# Designing a minibinder against gliding motility protein GldC

The target is the gliding motility protein GldC from Saprospiraceae.

Target sequence: MSTSSEIIVRISLDENKVPNHIEWQASEGGQKHPAESKSVFLSLLDKDTLDTSTLFLWTKECQVAEMDRNVFYALGSMADGYYKATQNTELANEMRRFVQYFGEKTGIIKPEAKI

Starting binder: SLTVSEAIAQLGSNPMDPKQRRIFEKLKAVLTEQVAEAKATGDPDLLGTLKFSRYYTEDALGKAKDEGAKAALRELAAVLNEVLN

Predicted structure:
Amino acid sequence: MSTSSEIIVRISLDENKVPNHIEWQASEGGQKHPAESKSVFLSLLDKDTLDTSTLFLWTKECQVAEMDRNVFYALGSMADGYYKATQNTELANEMRRFVQYFGEKTGIIKPEAKI
Amino acid sequence: SLTVSEAIAQLGSNPMDPKQRRIFEKLKAVLTEQVAEAKATGDPDLLGTLKFSRYYTEDALGKAKDEGAKAALRELAAVLNEVLN
């Protein structure tokens, strides 16, 4: 028997239409209460036209270092997801090389040692 | 000199001759030291870097044709998994 689940993202805007509060809750995953977030990214592939719609929002309190961390982990997750969906190891690993470069340049991970 | 990722790729792409054995021994020594440091400190920056080393080790292992190279890469994966599992 198939089931459905929901993910609800609620974005509050200030008087200038700038996000000042983001919260989300998933019906699966054990959340009892909405979780507050500083950023959300959505990428939606239209099933008919194959156009991709994206939404990338963050609240005023999101600091540059926090966005660096957010993007670093999001890029890593995209590389892993791309591999799972396509089995294209070569391109997934090229993506991972860039993610590593990003992490090193932003100071999120240490540079590689040399031998 | 080689970075860790370059050394891993070279091990996966070549037969295990004496030159490759020297590369393997240096690489194993470096990764063992880094794993020990990560265990001792819990440093998330170092753990992040080691996670990429594991990705490249697994990729190289899947591509390797030489049995000696495969054995070497399995040893490196085992070292990395001491802190990443």

All structures and binding outcomes here are computer predictions, with nothing measured in the lab.

## 1. T49Y

Problem: In the starting binder, our first working design, T49 on helix 3 hydrogen-bonds to the backbone of target K110 and rests against target E112. What is T49Y likely to do to binding?

Solution: Likely diminish it, so T49 stays. Tyrosine keeps the E112 contact but loses the hydrogen bond. Binder D43 and D45 also give up their bonds to target K110, with D45 turning to target R69 and Y73. The ring may be too bulky to sit beside this target loop.

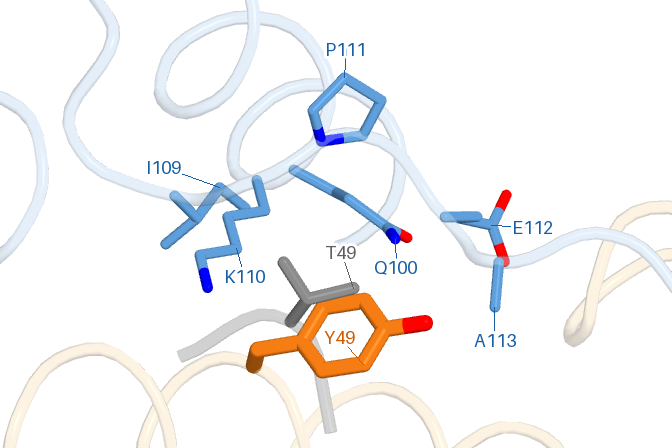
T49Y near target K110 and E112, with the old side chain in gray, the new one in orange and target residues in blue. In every panel, a dashed line is a polar contact in that particular model; the discussion ignores those that don't recur across predictions.

## 2. L2R, Q34L and Y55G

Problem: Binder L2 shares a backbone hydrogen bond with target I115, Q34 grazes target A113, and Y55 lies against target R96. Do L2R, Q34L and Y55G leave predicted binding better or worse than the working design's?

Solution: Worse, and the variant is dropped. R2 keeps the backbone bond, while L34 finds no lasting partner. G55 bonds through its backbone to target N93 but has no ring to lay against R96. That loss, along with glycine's tendency to loosen helices, is a plausible cause, though the substitutions are not tested separately.

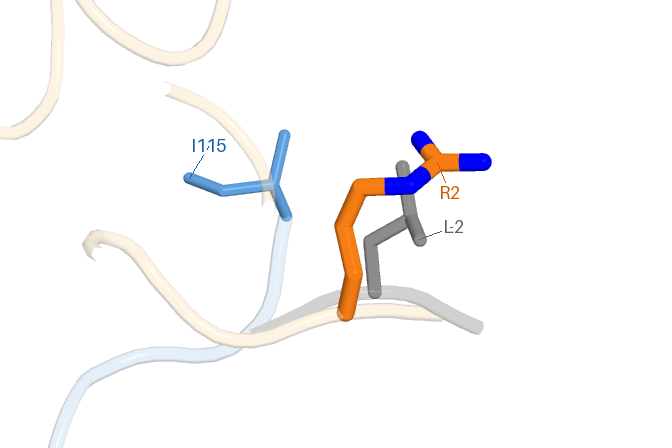
L2R beside target I115.

## 3. L2Q, I23V and E37G

Problem: Binder L2 holds target I115 by its backbone, while I23 and E37 only brush target I115 and K110, respectively. Is the binder predicted to be worse after L2Q, I23V and E37G?

Solution: No, it is expected to bind about the same, and the working design stands. Q2 keeps the backbone bond and also leans on I115, V23 remains marginal, and G37 makes no steady contact. Leucine, arginine and glutamine all form the bond at position 2, as befits a main-chain interaction.

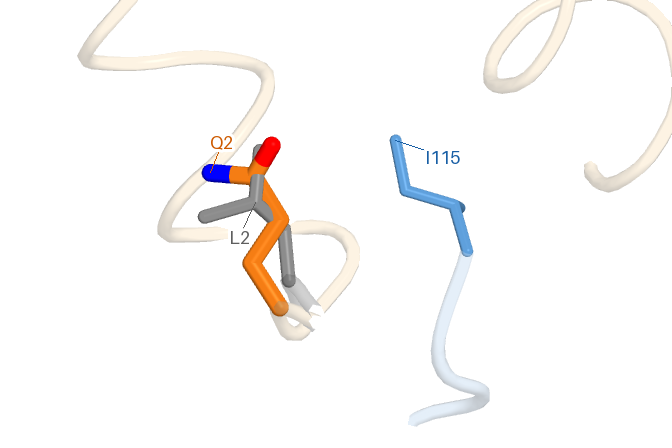
L2Q next to target I115.

## 4. V30A and F52K

Problem: Binder V30, on helix 2, touches target I115. F52, on helix 3, nestles among target F72, R96, V99, Q100 and I109. How would you summarise the predicted consequence of V30A with F52K?

Solution: Greatly reduced binding, so neither is kept. The complex can no longer be modelled reliably, which leaves no new contacts to read. Lysine probably suits this largely greasy pocket poorly, especially with positively charged R96 alongside, but the smaller side chain at 30 could contribute too.

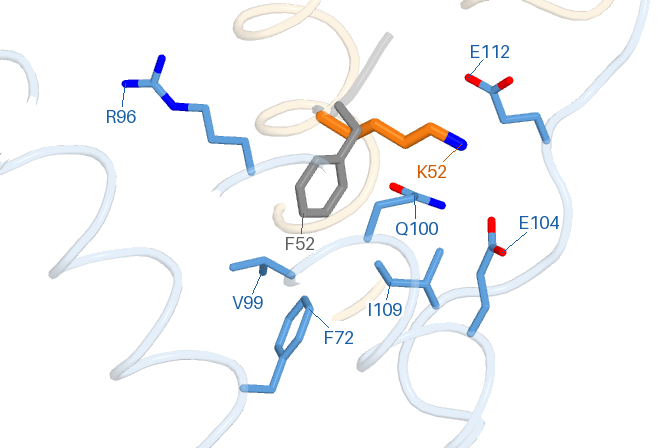
F52K among target F72, R96, V99, Q100 and I109.

## 5. F52H

Problem: This variant changes only binder F52, the ring in the pocket lined by target F72, V99 and I109. What is F52H likely to do to binding?

Solution: Likely diminish it sharply, and F52 stays. Again, no trustworthy binding arrangement emerges. Histidine is aromatic, but it is smaller and more polar than phenylalanine, which suggests the pocket needs a broad hydrophobic face.

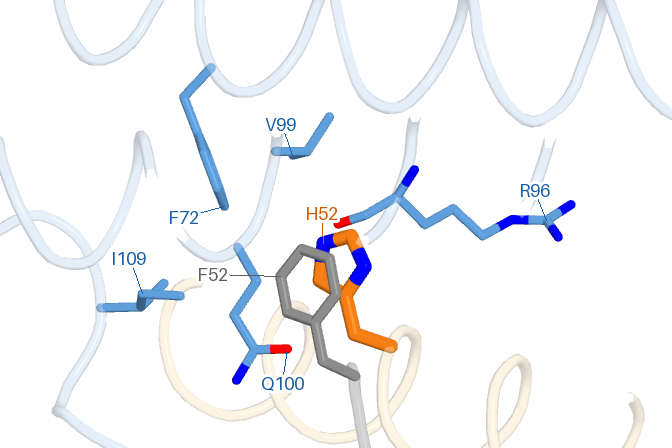
F52H with target F72, R96, V99, Q100 and I109.

## 6. L27F

Problem: Binder L27 joins A7, K26 and V30 in cradling I115, the last residue of the target chain. Does L27F leave predicted binding better or worse?

Solution: Worse, so leucine remains. F27 still touches I115, but binder A7 no longer does. The larger ring may crowd the cradle and nudge the target's tail away from helix 1.

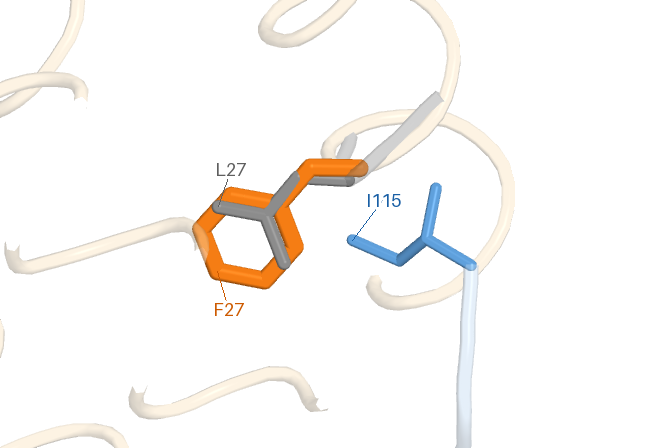
L27F beside target I115.

## 7. Y56M

Problem: Binder Y56, one helical turn from F52, lies against target R97 and Q100 and hydrogen-bonds to Q100. Is the binder predicted to be worse after Y56M?

Solution: Yes, much worse, and the variant is set aside. Its placement on the target is too uncertain to interpret. Methionine is hydrophobic but has neither a flat ring nor a hydrogen-bond donor in its side chain, and this site may want both.

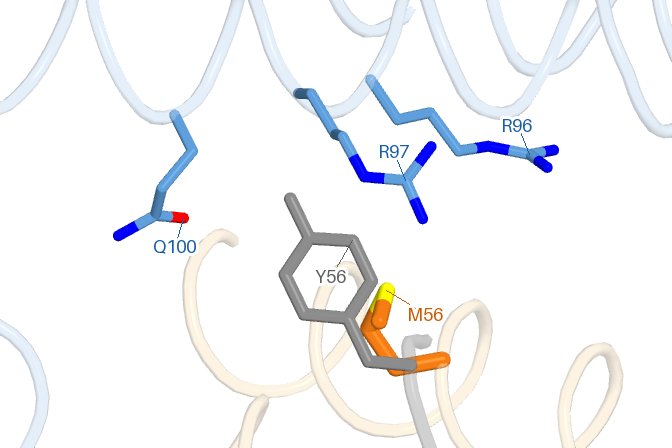
Y56M near target R96, R97 and Q100.

## 8. V30E and F52Y

Problem: Binder V30 contacts target I115, and F52 fills the pocket by target F72 and I109. What is the predicted consequence of V30E with F52Y?

Solution: Essentially unaltered binding, so the working design is unchanged. E30 touches target A113 as well as I115, and binder E37 gains a salt bridge to target K110. Y52 stays against target R96, V99 and Q100 but loses F72 and I109. Tyrosine seems to preserve enough of the broad ring surface that histidine and lysine lack, although gains elsewhere could mask a cost.

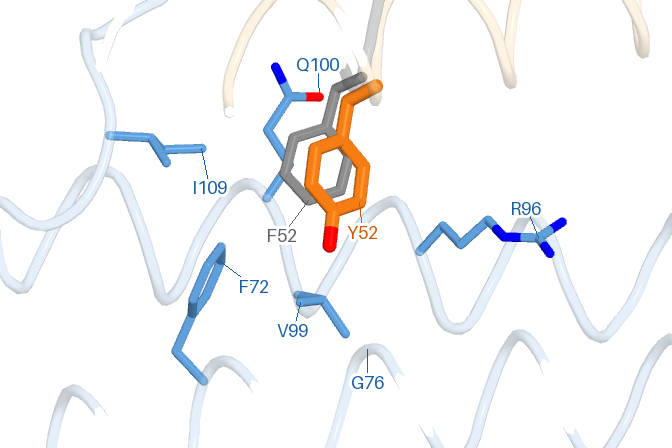
F52Y amid target F72, R96, V99, Q100 and I109.

## 9. Q10V, T49V and Y56W

Problem: Binder Q10 has no regular target partner, T49 contacts target K110 and E112, and Y56 contacts target R97 and Q100. What are Q10V, T49V and Y56W likely to do to binding?

Solution: Likely enhance it, and this variant becomes the working design. W56 keeps the hydrogen bond to Q100 and spreads across target N93, R96 and R97. V49 trades threonine's hydrogen bond for packing against K110, while V10 stays out of contact.

Tryptophan's wide face suits arginine side chains, and valine, unlike tyrosine, preserves threonine's compact shape. Either could help, but no single substitution can claim the gain.

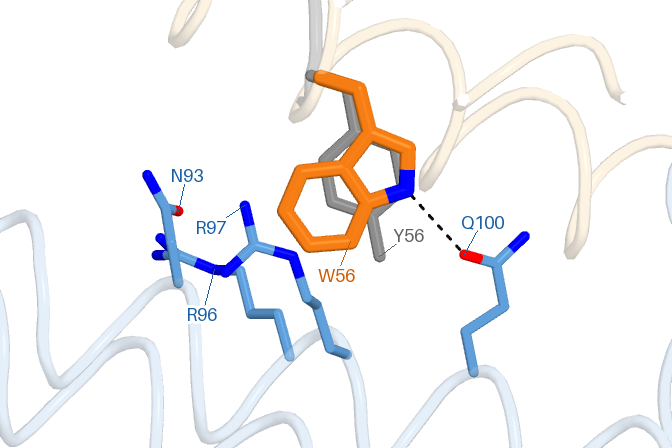
Y56W with target N93, R96, R97 and Q100.

## 10. V4H

Problem: Binder V4, early in helix 1, rests on target A113 and shares a backbone hydrogen bond with it. Does V4H leave predicted binding better or worse than the working design's?

Solution: Far worse, so V4 stays. H4 keeps both interactions and even adds contact with target E112, but binder L27 and V30 lose hold of target I115. The bulkier, more polar ring probably displaces the tail from its cradle, costing more than the local contacts return.

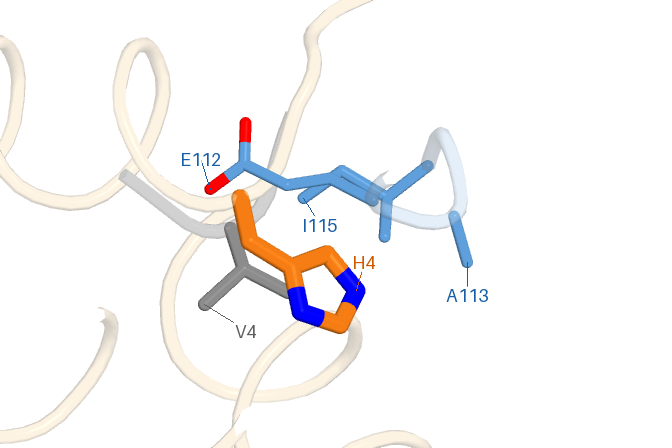
V4H near target E112, A113 and I115.

## 11. W56E

Problem: Binder W56 covers target N93, R96 and R97 and bonds to target Q100. Is the binder predicted to be worse after W56E?

Solution: Yes, by a wide margin, and tryptophan is retained. The prediction settles on no dependable complex. Glutamate might seem a natural partner for two arginines, but charge apparently cannot replace a large, flat surface here.

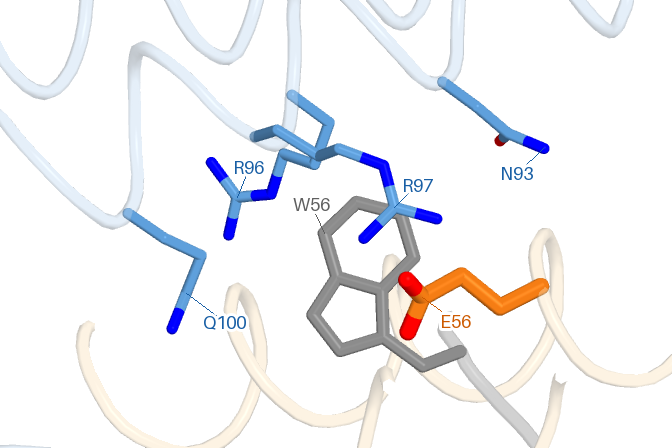
W56E facing target N93, R96, R97 and Q100.

## 12. L46K

Problem: Binder L46, near the start of helix 3, leans on target K110. How would you sum up the predicted effect of L46K?

Solution: Binding looks unaltered, and L46 is kept. K46 brings a positive charge close to that of K110, and binder D43 and D45 lose their bonds to that residue. D45 instead pairs with target R69 and Y73, while binder T3 gains a hydrogen bond to target E112. These new interactions may offset the repulsion.

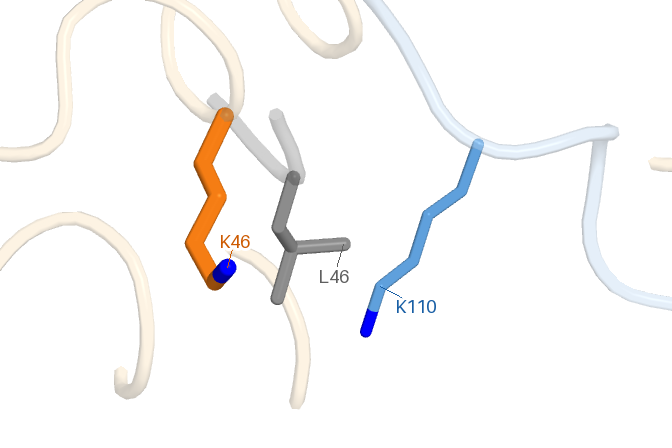
L46K beside target K110.

## 13. S5N, A7I and W56R

Problem: Binder S5 hydrogen-bonds to target E112, A7 touches target I115, and W56 lies over target R96 and R97. What are S5N, A7I and W56R likely to do to binding?

Solution: Likely diminish it severely, so all three are discarded. No reliable bound structure is predicted. R56 would put a positive charge against two target arginines, and I7 could crowd the tail, but their effects cannot be separated from each other or from S5N.

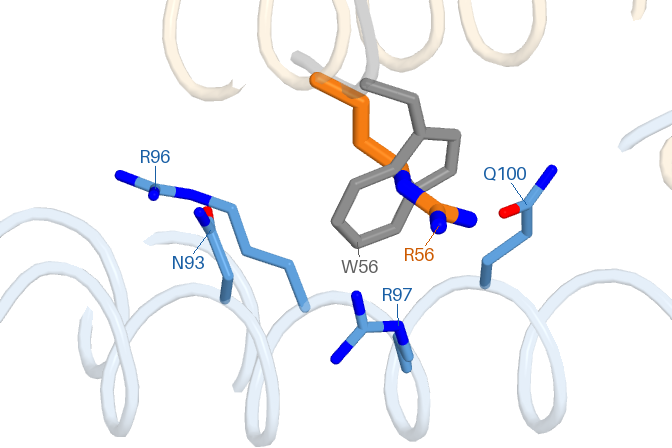
W56R, overlaid on the working design's pose, with target N93, R96, R97 and Q100.

## 14. D59S

Problem: Binder D59, further along helix 3, touches target N93 and hydrogen-bonds to it. Does D59S leave predicted binding better or worse?

Solution: Better, and D59S joins the working design. Serine keeps the hydrogen bond with a smaller, neutral side chain. Binder Y55 now packs against N93 and bonds to it, giving up a hydrogen bond to target D80. Serine may leave more room around N93, or simply cost less to shield from water than a charged aspartate.

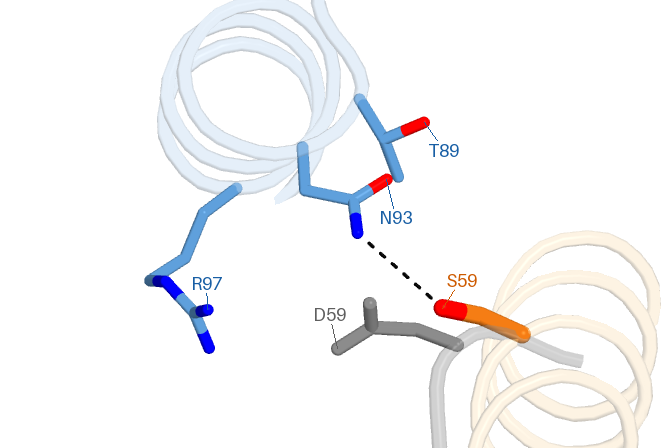
D59S near target T89, N93 and R97.

## 15. P44R and G48A

Problem: At the start of helix 3, binder P44 makes no consistent target contact and G48 only skims target I109. Is the binder predicted to be worse after P44R and G48A?

Solution: No, it is expected to bind better, and both substitutions carry forward. R44 lies against target Y73 and bonds to it through the backbone, A48 meets target F72, and binder V49 now reaches target I109. Alanine probably fills a small gap while steadying the helix, and arginine offers the aromatic ring a long side chain. Their separate shares are unknown.

Binder D45 also switches from target K110 to R69 and Y73. That switch appears with T49Y and L46K too, so it cannot by itself explain the improvement.

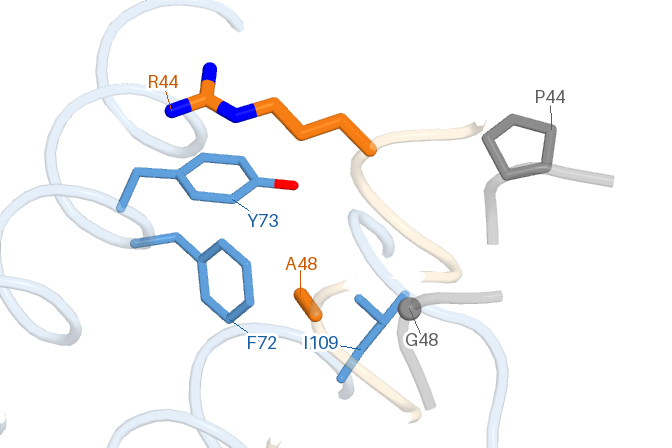
G48A and P44R with target F72, Y73 and I109.

## 16. W56H

Problem: Binder W56 packs across target N93, R96 and R97 and hydrogen-bonds to target Q100. What is the predicted consequence of W56H?

Solution: Reduced binding, so W56 remains. Histidine preserves the bond to Q100 but loses the packing against the other three residues. Together with the methionine, glutamate and arginine variants, this suggests that the site needs a large ring, with the hydrogen bond supplying only part of the benefit.

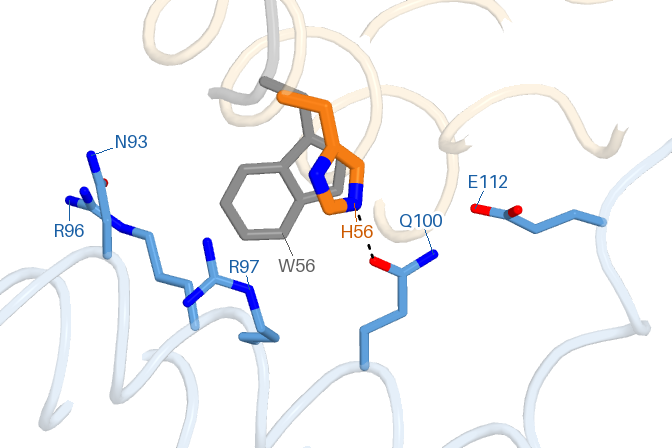
W56H near target N93, R96, R97 and Q100.

## 17. K26E

Problem: Binder K26, on helix 2, lies alongside target I115. What is K26E likely to do to binding?

Solution: Likely nothing, and the working design keeps lysine. E26 touches I115 just as K26 does. The contact probably relies on the hydrocarbon stem that both side chains have, so reversing the charge matters little.

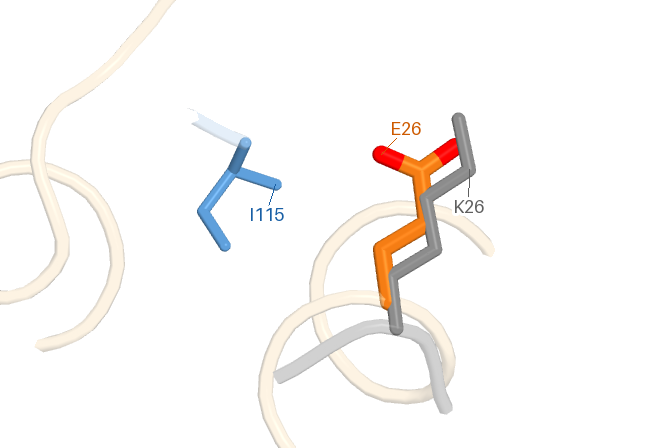
K26E beside target I115.

## What the predictions favor against GldC

The best design is the variant from trial 15, carrying Q10V, P44R, G48A, T49V, Y56W and D59S. Its interface is modelled with confidence, and it is predicted to bind far better than the starting binder.

Final binder: SLTVSEAIAVLGSNPMDPKQRRIFEKLKAVLTEQVAEAKATGDRDLLAVLKFSRYWTESALGKAKDEGAKAALRELAAVLNEVLN

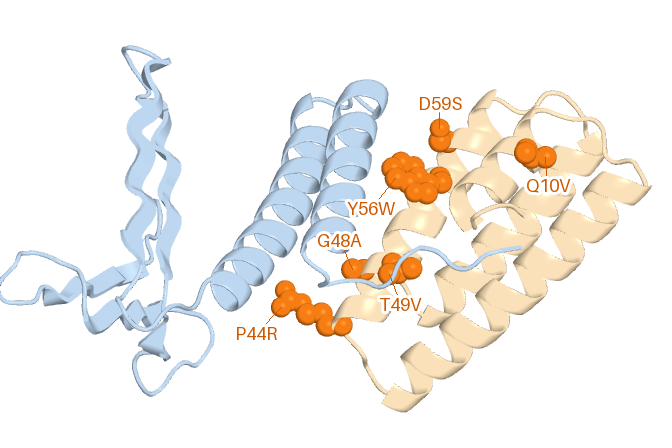
The final complex, with the target in pale blue, the binder in pale orange and side chains that differ from the start as orange spheres.

The predictions favor two large aromatic residues on binder helix 3. Position 52 wants phenylalanine in the pocket by target F72, V99 and I109, with tyrosine tolerated alongside V30E. Position 56 does best in designs with tryptophan, which covers target R96 and R97 and bonds to Q100. Avoid histidine or charged residues at either position, and methionine at 56.

Around these anchors, compact side chains are favored: alanine at 48, valine at 49 and serine at 59. Binder R44 and D45 engage target Y73, with D45 also reaching R69, while binder K51 and Y55 bond to target D80 in the final model.

The target's tail, E112 to I115, is held by hydrogen bonds from binder positions 2, 4 and 5 and a cradle formed by A7, K26, L27 and V30. Positions 2 and 26 appear forgiving, but the predictions favor keeping valine at 4 and leucine at 27, where rings loosen the modelled grip on I115.